# Side chain by side chain: a minibinder against a SpoIIAA-like protein

Our starting design was a helical minibinder of 63 residues, set against a SpoIIAA-like protein from Flavobacteriaceae. Every structure and binding effect described here was computed, and none was measured.

Target sequence: MNKENAIKEYNLEVGKVTFYDNYLIIEVAEGVSFDYQKAKELSRLTNLHFEGRPFGYISHRINSYSIEATDYTKIKEVFPNLEAFAVVVFNRVQESSVRIENMFFEDGIMTFDDLITAEAWIREQLS

Starting design: QSDEDILEFLKTNPKAQELYQRVQNLIHNVDYDDDDEVDYLDDLVEEFFDYLYDHGFTGLAFQ

Predicted starting complex, target first:
């Protein structure tokens, strides 16, 4: 992974978040219940970093954590400037999880096998 | 829009809610390395999507 262009990296209780010019990569920590409240806490950082500009969000699912898929119906309230949402998956269970999550996110979640392809897609969506 | 419609359907249809909860419970508890458990999850996910399709949520088949 080339990290030379990363602007800022945070090691939060929820996980590691790395900000780039117009997207972020989050690696949620093992065993976390990632819910609406945690997303609202993250949104404060996205507001500070992106300052209202369109941005992309990459969930790099290297750890096992739980998510309430129905919370995605609130994602536009939490991240009003989110334009592209990608998930990097490593197994069939994570693929199934994203299919369920995608039911509750009208804009769509795109899945990838690695960060390089996810980042390329994100940059294309934001261009 | 469609995400809000699916959410409301889950709230008002007990079988949809049951299927959703069973799927979510498996996603959170299944052994990723046990092919039989993962196959069962896949079958349950397809049962859930089929149920939604039969009740008018036909756009989900593209996911």
């Amino acid at each position: 992974m080339n990290k030379e262009n990363a602007i800022k990296e945070y090691n939060l209780e929820v996980g590691k978040v790395t900000f780039y010019d117009n997207y972020l990569i989050i690696e949620v920590a093992e065993g976390v219940s990632f819910d609406y409240q945690k997303a609202k806490e993250l949104s404060r950082l996205t507001n500070l970093h992106f300052e209202g500009r369109p941005f992309g969000y990459i969930s790099h699912r290297i750890n096992s954590y739980s998510i309430e898929a129905t919370d995605y119906t609130k994602i536009k309230e939490v991240f009003p400037n989110l334009e592209a949402f990608a998930v990097v998956v490593f197994n069939r269970v994570q693929e199934s999880s994203v299919r369920i999550e995608n039911m509750f996110f009208e804009d769509g979640i795109m899945t990838f096998d690695d960060l390089i392809t996810a980042e390329a897609w994100i940059r294309e969506q934001l261009s | 829009q469609s995400d809000e419609d699916i959410l409301e359907f889950l709230k008002t249809n007990p079988k949809a809610q049951e299927l959703y909860q069973r799927v979510q419970n498996l996603i959170h508890n299944v052994d990723y390395d046990d092919d039989d458990e993962v196959d069962y999850l896949d079958d349950l996910v397809e049962e859930f999507f089929d149920y939604l399709y039969d009740h008018g949520f036909t756009g989900l088949a593209f996911q």

The binder laid three helices over a largely nonpolar target patch formed by Val93, Ile100, Met103 and Phe104. Its first helix also reached the target's Thr70 and Thr73, its second ran past the loop around Ile67 and Glu68, and its third offered acidic side chains to Arg92 and Arg99. Throughout, residues numbered up to 63 are the binder's, and higher numbers belong to the target.

## Trial 1

Phe48 to Asp with Gln63 to Ser was predicted to be strongly deleterious. Phe48 had rested against the target's Ile100 and Met103, while the backbone of Gln63 hydrogen-bonded to Arg99. The variant could not be placed reliably, plausibly because a carboxylate is costly to bury against nonpolar side chains.

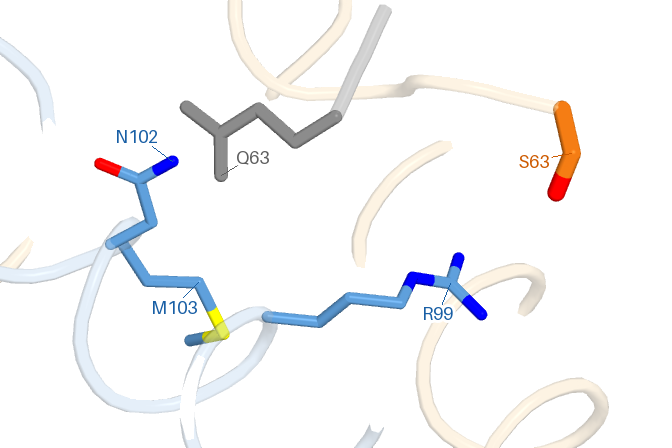
Gln63 to Ser, overlaid on the earlier pose near Arg99, Asn102 and Met103, with the old side chain gray, the new one orange and target residues blue. Throughout, dashed lines are the polar contacts of just the one model drawn; only those that persist from model to model count as bonds in the text.

## Trial 2

With Leu7 to Val and Tyr20 to Lys, predicted binding was sharply reduced. Val7 kept the target's Thr70 but traded Thr73 for Phe104. Tyr20 had hydrogen-bonded to Glu68 and the Ala69 backbone while touching Ala69, Thr70, Ile100 and Phe104. Lysine offered only a salt bridge to Glu68, probably poor compensation for the ring.

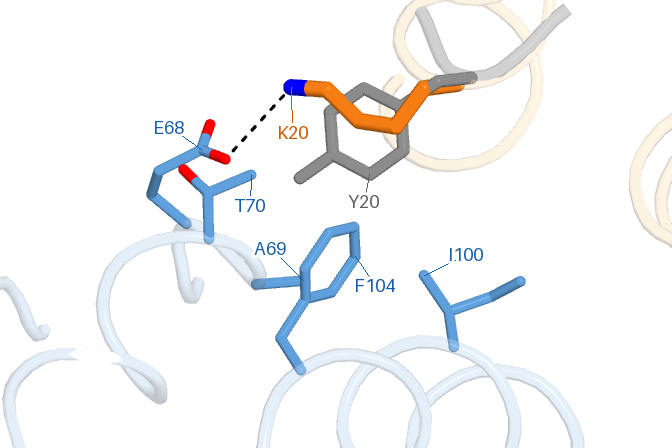
Tyr20 to Lys, with the target's Glu68, Ala69, Thr70, Ile100 and Phe104.

## Trial 3

Leu7 to Pro with Leu10 to Tyr underperformed in silico. Pro7 exchanged the target's Thr70 for Phe104, Tyr10 added Thr70 to its Phe104 contact, and the binder's Asp3 lost touch with the target. Proline lacks a backbone amide hydrogen and may have disturbed the first helix.

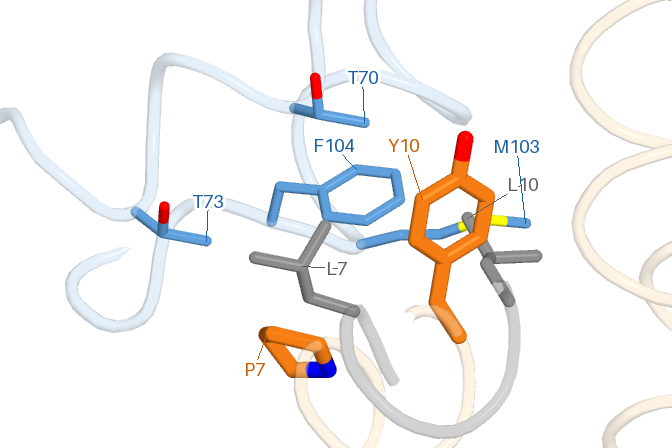
Leu7 to Pro and Leu10 to Tyr, near the target's Thr70, Thr73 and Phe104.

## Trial 4

Leu41 to Met and Val45 to Arg gave what was expected to be a much weaker binder. Leu41 had leaned on the target's Val93, and Val45 had only grazed Ser96, Arg99 and Ile100. No dependable pose emerged, perhaps because a long, positive side chain was crowded in beside Arg99.

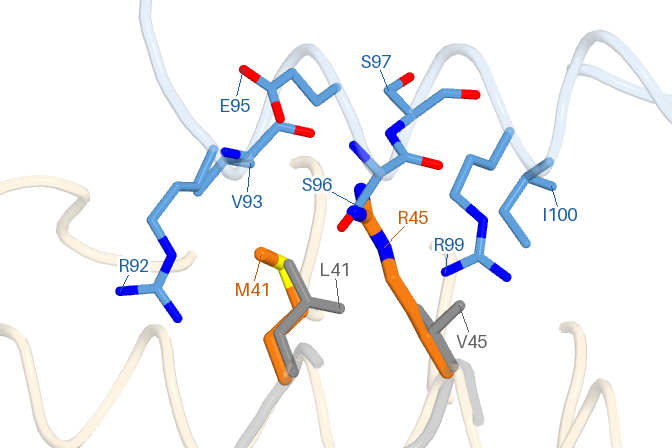
Leu41 to Met and Val45 to Arg, overlaid on the earlier pose near the target's Val93, Ser96, Arg99 and Ile100.

## Trial 5

Ile6 to Val with Gln63 to Met was predicted to be neutral. The shorter Val6 kept the target's Phe104 but lost Met103. Met63 met Asn102 and Met103 in place of the backbone hydrogen bond to Arg99, so gains and losses may have balanced.

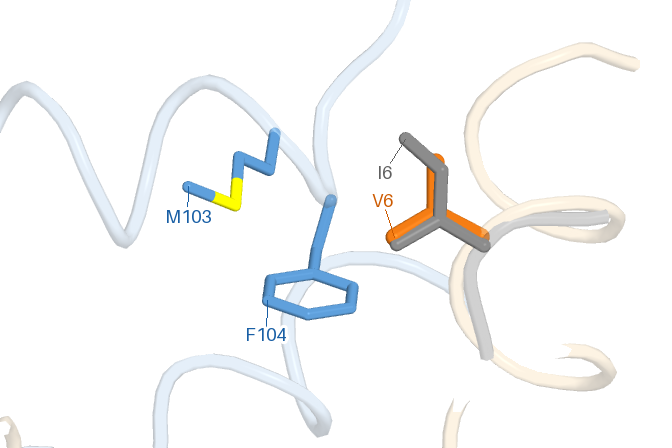
Ile6 to Val, beside the target's Met103 and Phe104.

## Trial 6

Tyr20 to Asn with Phe49 to Tyr underperformed badly in silico. Asn20 merely brushed the target's Ile100 and Phe104 and retained none of tyrosine's hydrogen bonds. Tyr49 lost Ile100 but bonded to the Arg99 backbone. Together with trial 2, this suggested that the ring at position 20 mattered, although neither trial changed it alone.

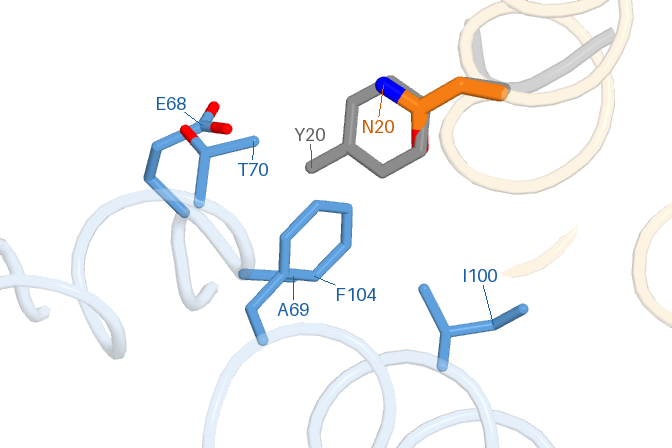
Tyr20 to Asn, with the target's Glu68, Ala69, Ile100 and Phe104.

## Trial 7

Leu7 to Lys and Leu60 to Val left predicted binding unchanged. Lys7 preserved leucine's contacts, reached the target's Phe104 and hydrogen-bonded to Thr73 and the Thr70 backbone, while Val60 still touched Met103. The added bonds brought no evident gain, perhaps because water competes for such polar groups. The starting design remained the running best.

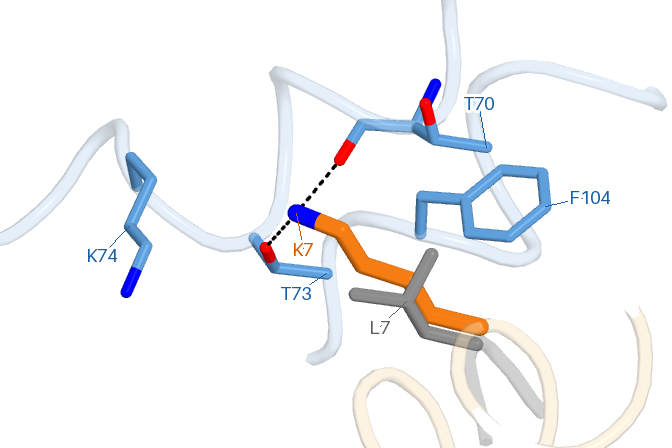
Leu7 to Lys, among the target's Thr70, Thr73, Lys74 and Phe104.

## Trial 8

Gln1 to Met with Phe48 to Met was predicted to be deleterious. Position 1 largely withdrew from the target's Glu106, and Met48 kept Met103 but lost Ile100. The binder's Tyr20 also let go of Ala69. A flexible methionine may have supported the interface less well than the ring, though either substitution could have contributed.

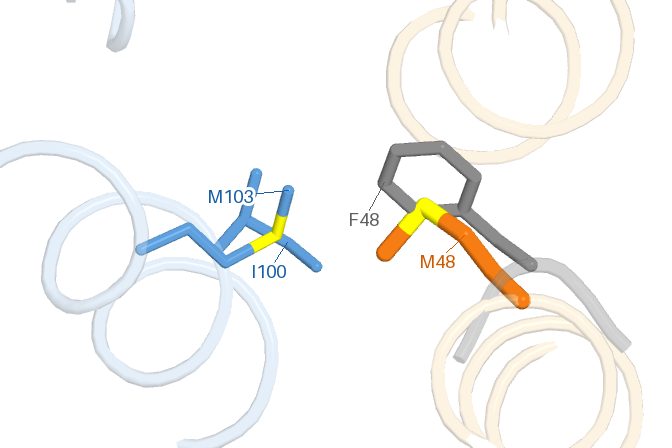
Phe48 to Met, beside the target's Ile100 and Met103.

## Trial 9

Predicted binding was greatly reduced by Ile27 to Gln with Val30 to Phe. Gln27 stayed against the target's Ser97 and hydrogen-bonded to Ser96, whose bond to the binder's Asp42 disappeared. Phe30, unlike valine, made no lasting contact with Val93. This stretch seemed to suit compact, nonpolar side chains.

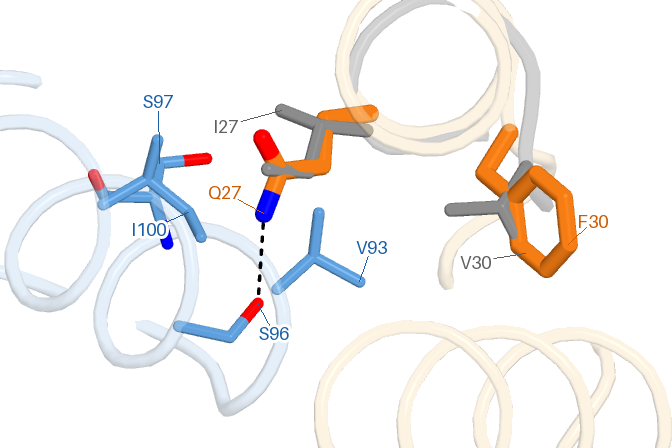
Ile27 to Gln and Val30 to Phe, near the target's Val93, Ser96 and Ser97.

## Trial 10

Asp3 to Ala with Asp42 to Glu was predicted to be beneficial. Asp3 had held its negative charge near the target's Glu106. Ala3 gave up Thr73 but kept Phe104 and settled against Glu106, bonding to it through the binder's backbone. Glu42 retained the Arg92 salt bridge without the Ser96 hydrogen bond, and the binder's Asp35 also paired with Arg92.

Relief of repulsion was a plausible explanation, though neither substitution was tested alone. Both were carried forward in the new running best.

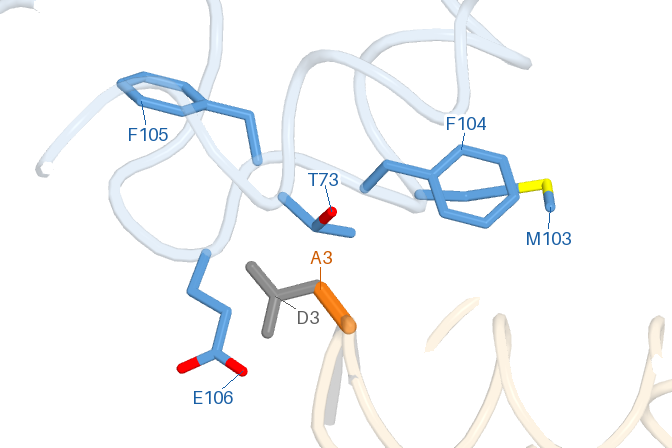
Asp3 to Ala, near the target's Thr73, Phe104 and Glu106.

## Trial 11

Predicted binding was unchanged after Leu10 to Ile and Asp39 to Asn. Ile10 still touched the target's Phe104, and Asn39 turned a salt bridge with Arg92 into a hydrogen bond. Neighbouring acids on the binder may have made that charge dispensable. Tyr20 lost its hold on Ala69 without an apparent penalty.

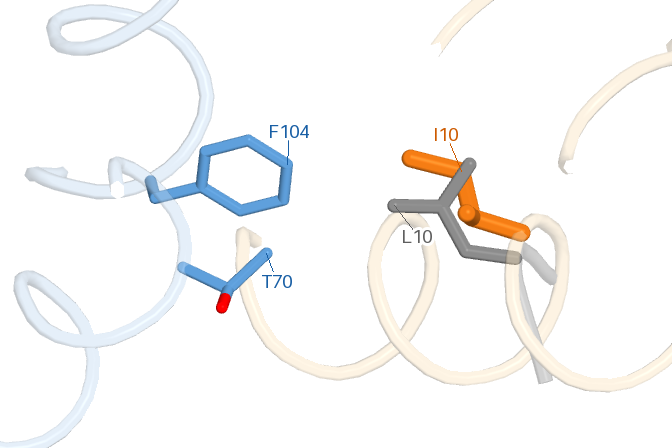
Leu10 to Ile, with the target's Thr70 and Phe104.

## Trial 12

Leu7 to Lys with Asp39 to Asn was predicted to be neutral. Lys7 again bonded to the target's Thr73 and Thr70 backbone, but now lay near the like-charged Lys74, which may have offset any benefit. Asn39 again hydrogen-bonded to Arg92 in place of the salt bridge.

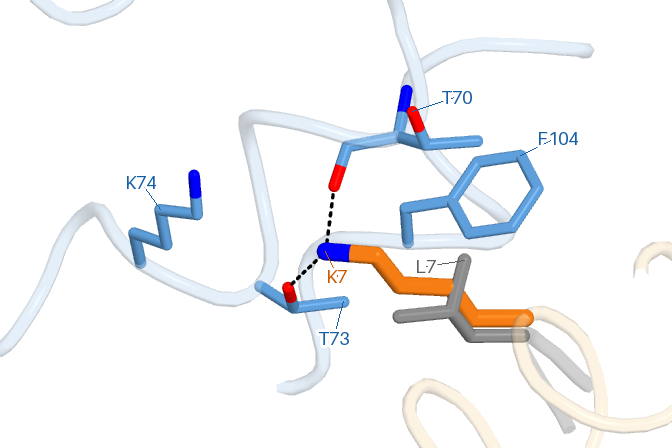
Leu7 to Lys, near the target's Thr70, Thr73 and Lys74.

## Trial 13

Leu7 to Lys with Gln24 to Met outperformed the running best in silico. Lys7 made its familiar bonds to the target's Thr70 and Thr73, still close to Lys74. Position 24 exchanged a hydrogen bond to the Ile67 backbone for nonpolar contact with Ile100, and the binder's Ile27 reached Val93.

Since lysine had appeared in neutral pairs before, methionine's coverage of Ile100 was the likelier explanation, but it was never isolated. Both substitutions joined the running best.

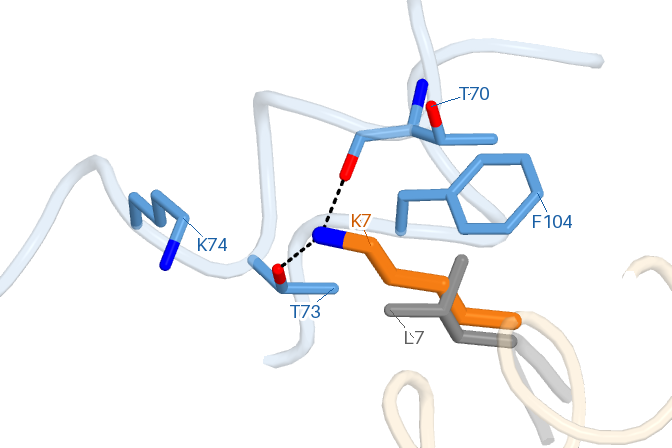
Leu7 to Lys, with the target's Thr70, Thr73, Lys74 and Phe104.

## Trial 14

Asp35 to Glu and Val38 to Leu were together expected to bind about as well as the running best. The longer acid kept its salt bridge to the target's Arg92, while Leu38 stayed against that arginine but lost Val93. Arginine's flexibility may have accommodated the extra length.

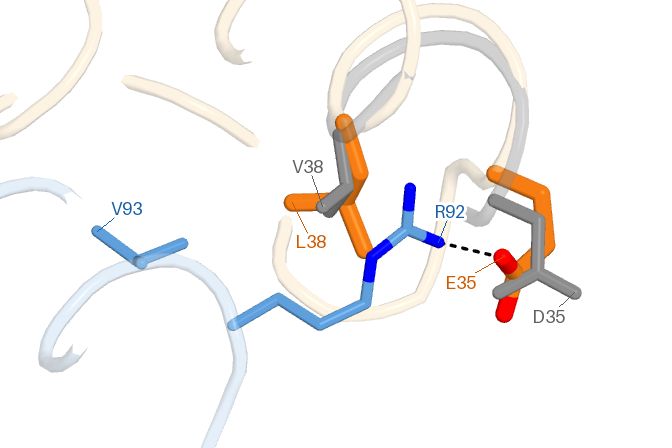
Asp35 to Glu and Val38 to Leu, beside the target's Arg92 and Val93.

## Trial 15

Phe48 to Leu with Gln63 to Leu left predicted binding unchanged. Position 63 only skimmed the target's Arg99, before and after. Leu48 kept Met103 and lost Ile100, just as Met48 had, so that loss alone could not explain trial 8. Leucine's shape, or the presence of Met24 against Ile100, may have made the difference.

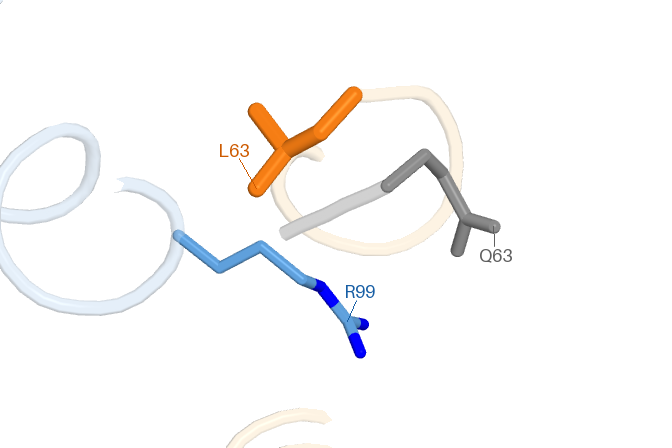
Gln63 to Leu, near the target's Arg99.

## Trial 16

Lys7 to Ala with Phe62 to Tyr was predicted to be neutral. Ala7 touched the target's Phe104, shedding both the threonine hydrogen bonds and the proximity to Lys74. Position 62 went from faint contact with Arg99 to nothing persistent. Lysine's bonds thus appeared to contribute little on balance.

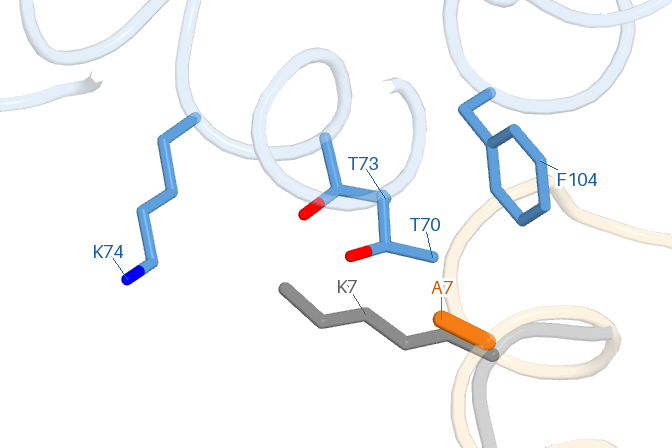
Lys7 to Ala, among the target's Thr70, Thr73, Lys74 and Phe104.

## Trial 17

With His28 to Asn and Asp33 to Thr, predicted binding was unchanged. Like histidine, Asn28 lay against the target's Ser66 and hydrogen-bonded to the Ile67 backbone, suggesting that either polar group could serve. Position 33 had no stable partner on the target in either form.

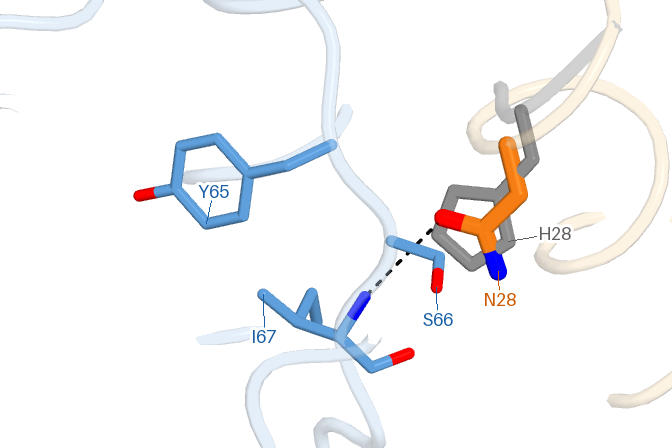
His28 to Asn, beside the target's Tyr65, Ser66 and Ile67.

## The final design and what the target wants

The best design overall came from trial 13 and carried Asp3 to Ala, Leu7 to Lys, Gln24 to Met and Asp42 to Glu. Its interface was modelled with confidence, and it was expected to be a stronger binder than the start.

Final design: QSAEDIKEFLKTNPKAQELYQRVMNLIHNVDYDDDDEVDYLEDLVEEFFDYLYDHGFTGLAFQ

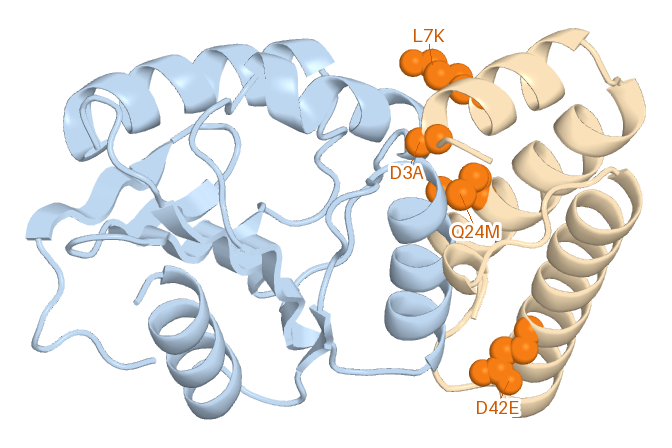
The whole final complex, with the target pale blue, the binder pale orange and side chains that differ from the start as orange spheres.

Bearing in mind that substitutions always came in pairs, the predictions favored nonpolar coverage of the target's Val93, Ile100, Met103 and Phe104. That meant compact aliphatic residues at binder positions 27 and 30, methionine at 24, phenylalanine or leucine at 48, and hydrophobic support from 6, 10, 41 and 49. Tyrosine at 20 appeared central, joining this patch to hydrogen bonds around the target's Glu68.

At the margins, the predictions favored binder acids facing Arg92 and Arg99, a small uncharged residue at 3 beside Glu106, and a hydrogen-bonding group at 28. Positions 7 and 39 allowed some variety. They disfavored designs that removed the ring at 20, put proline in the first helix, combined a polar residue at 27 with bulk at 30, or introduced charge at 45 or 48, against the target's nonpolar patch.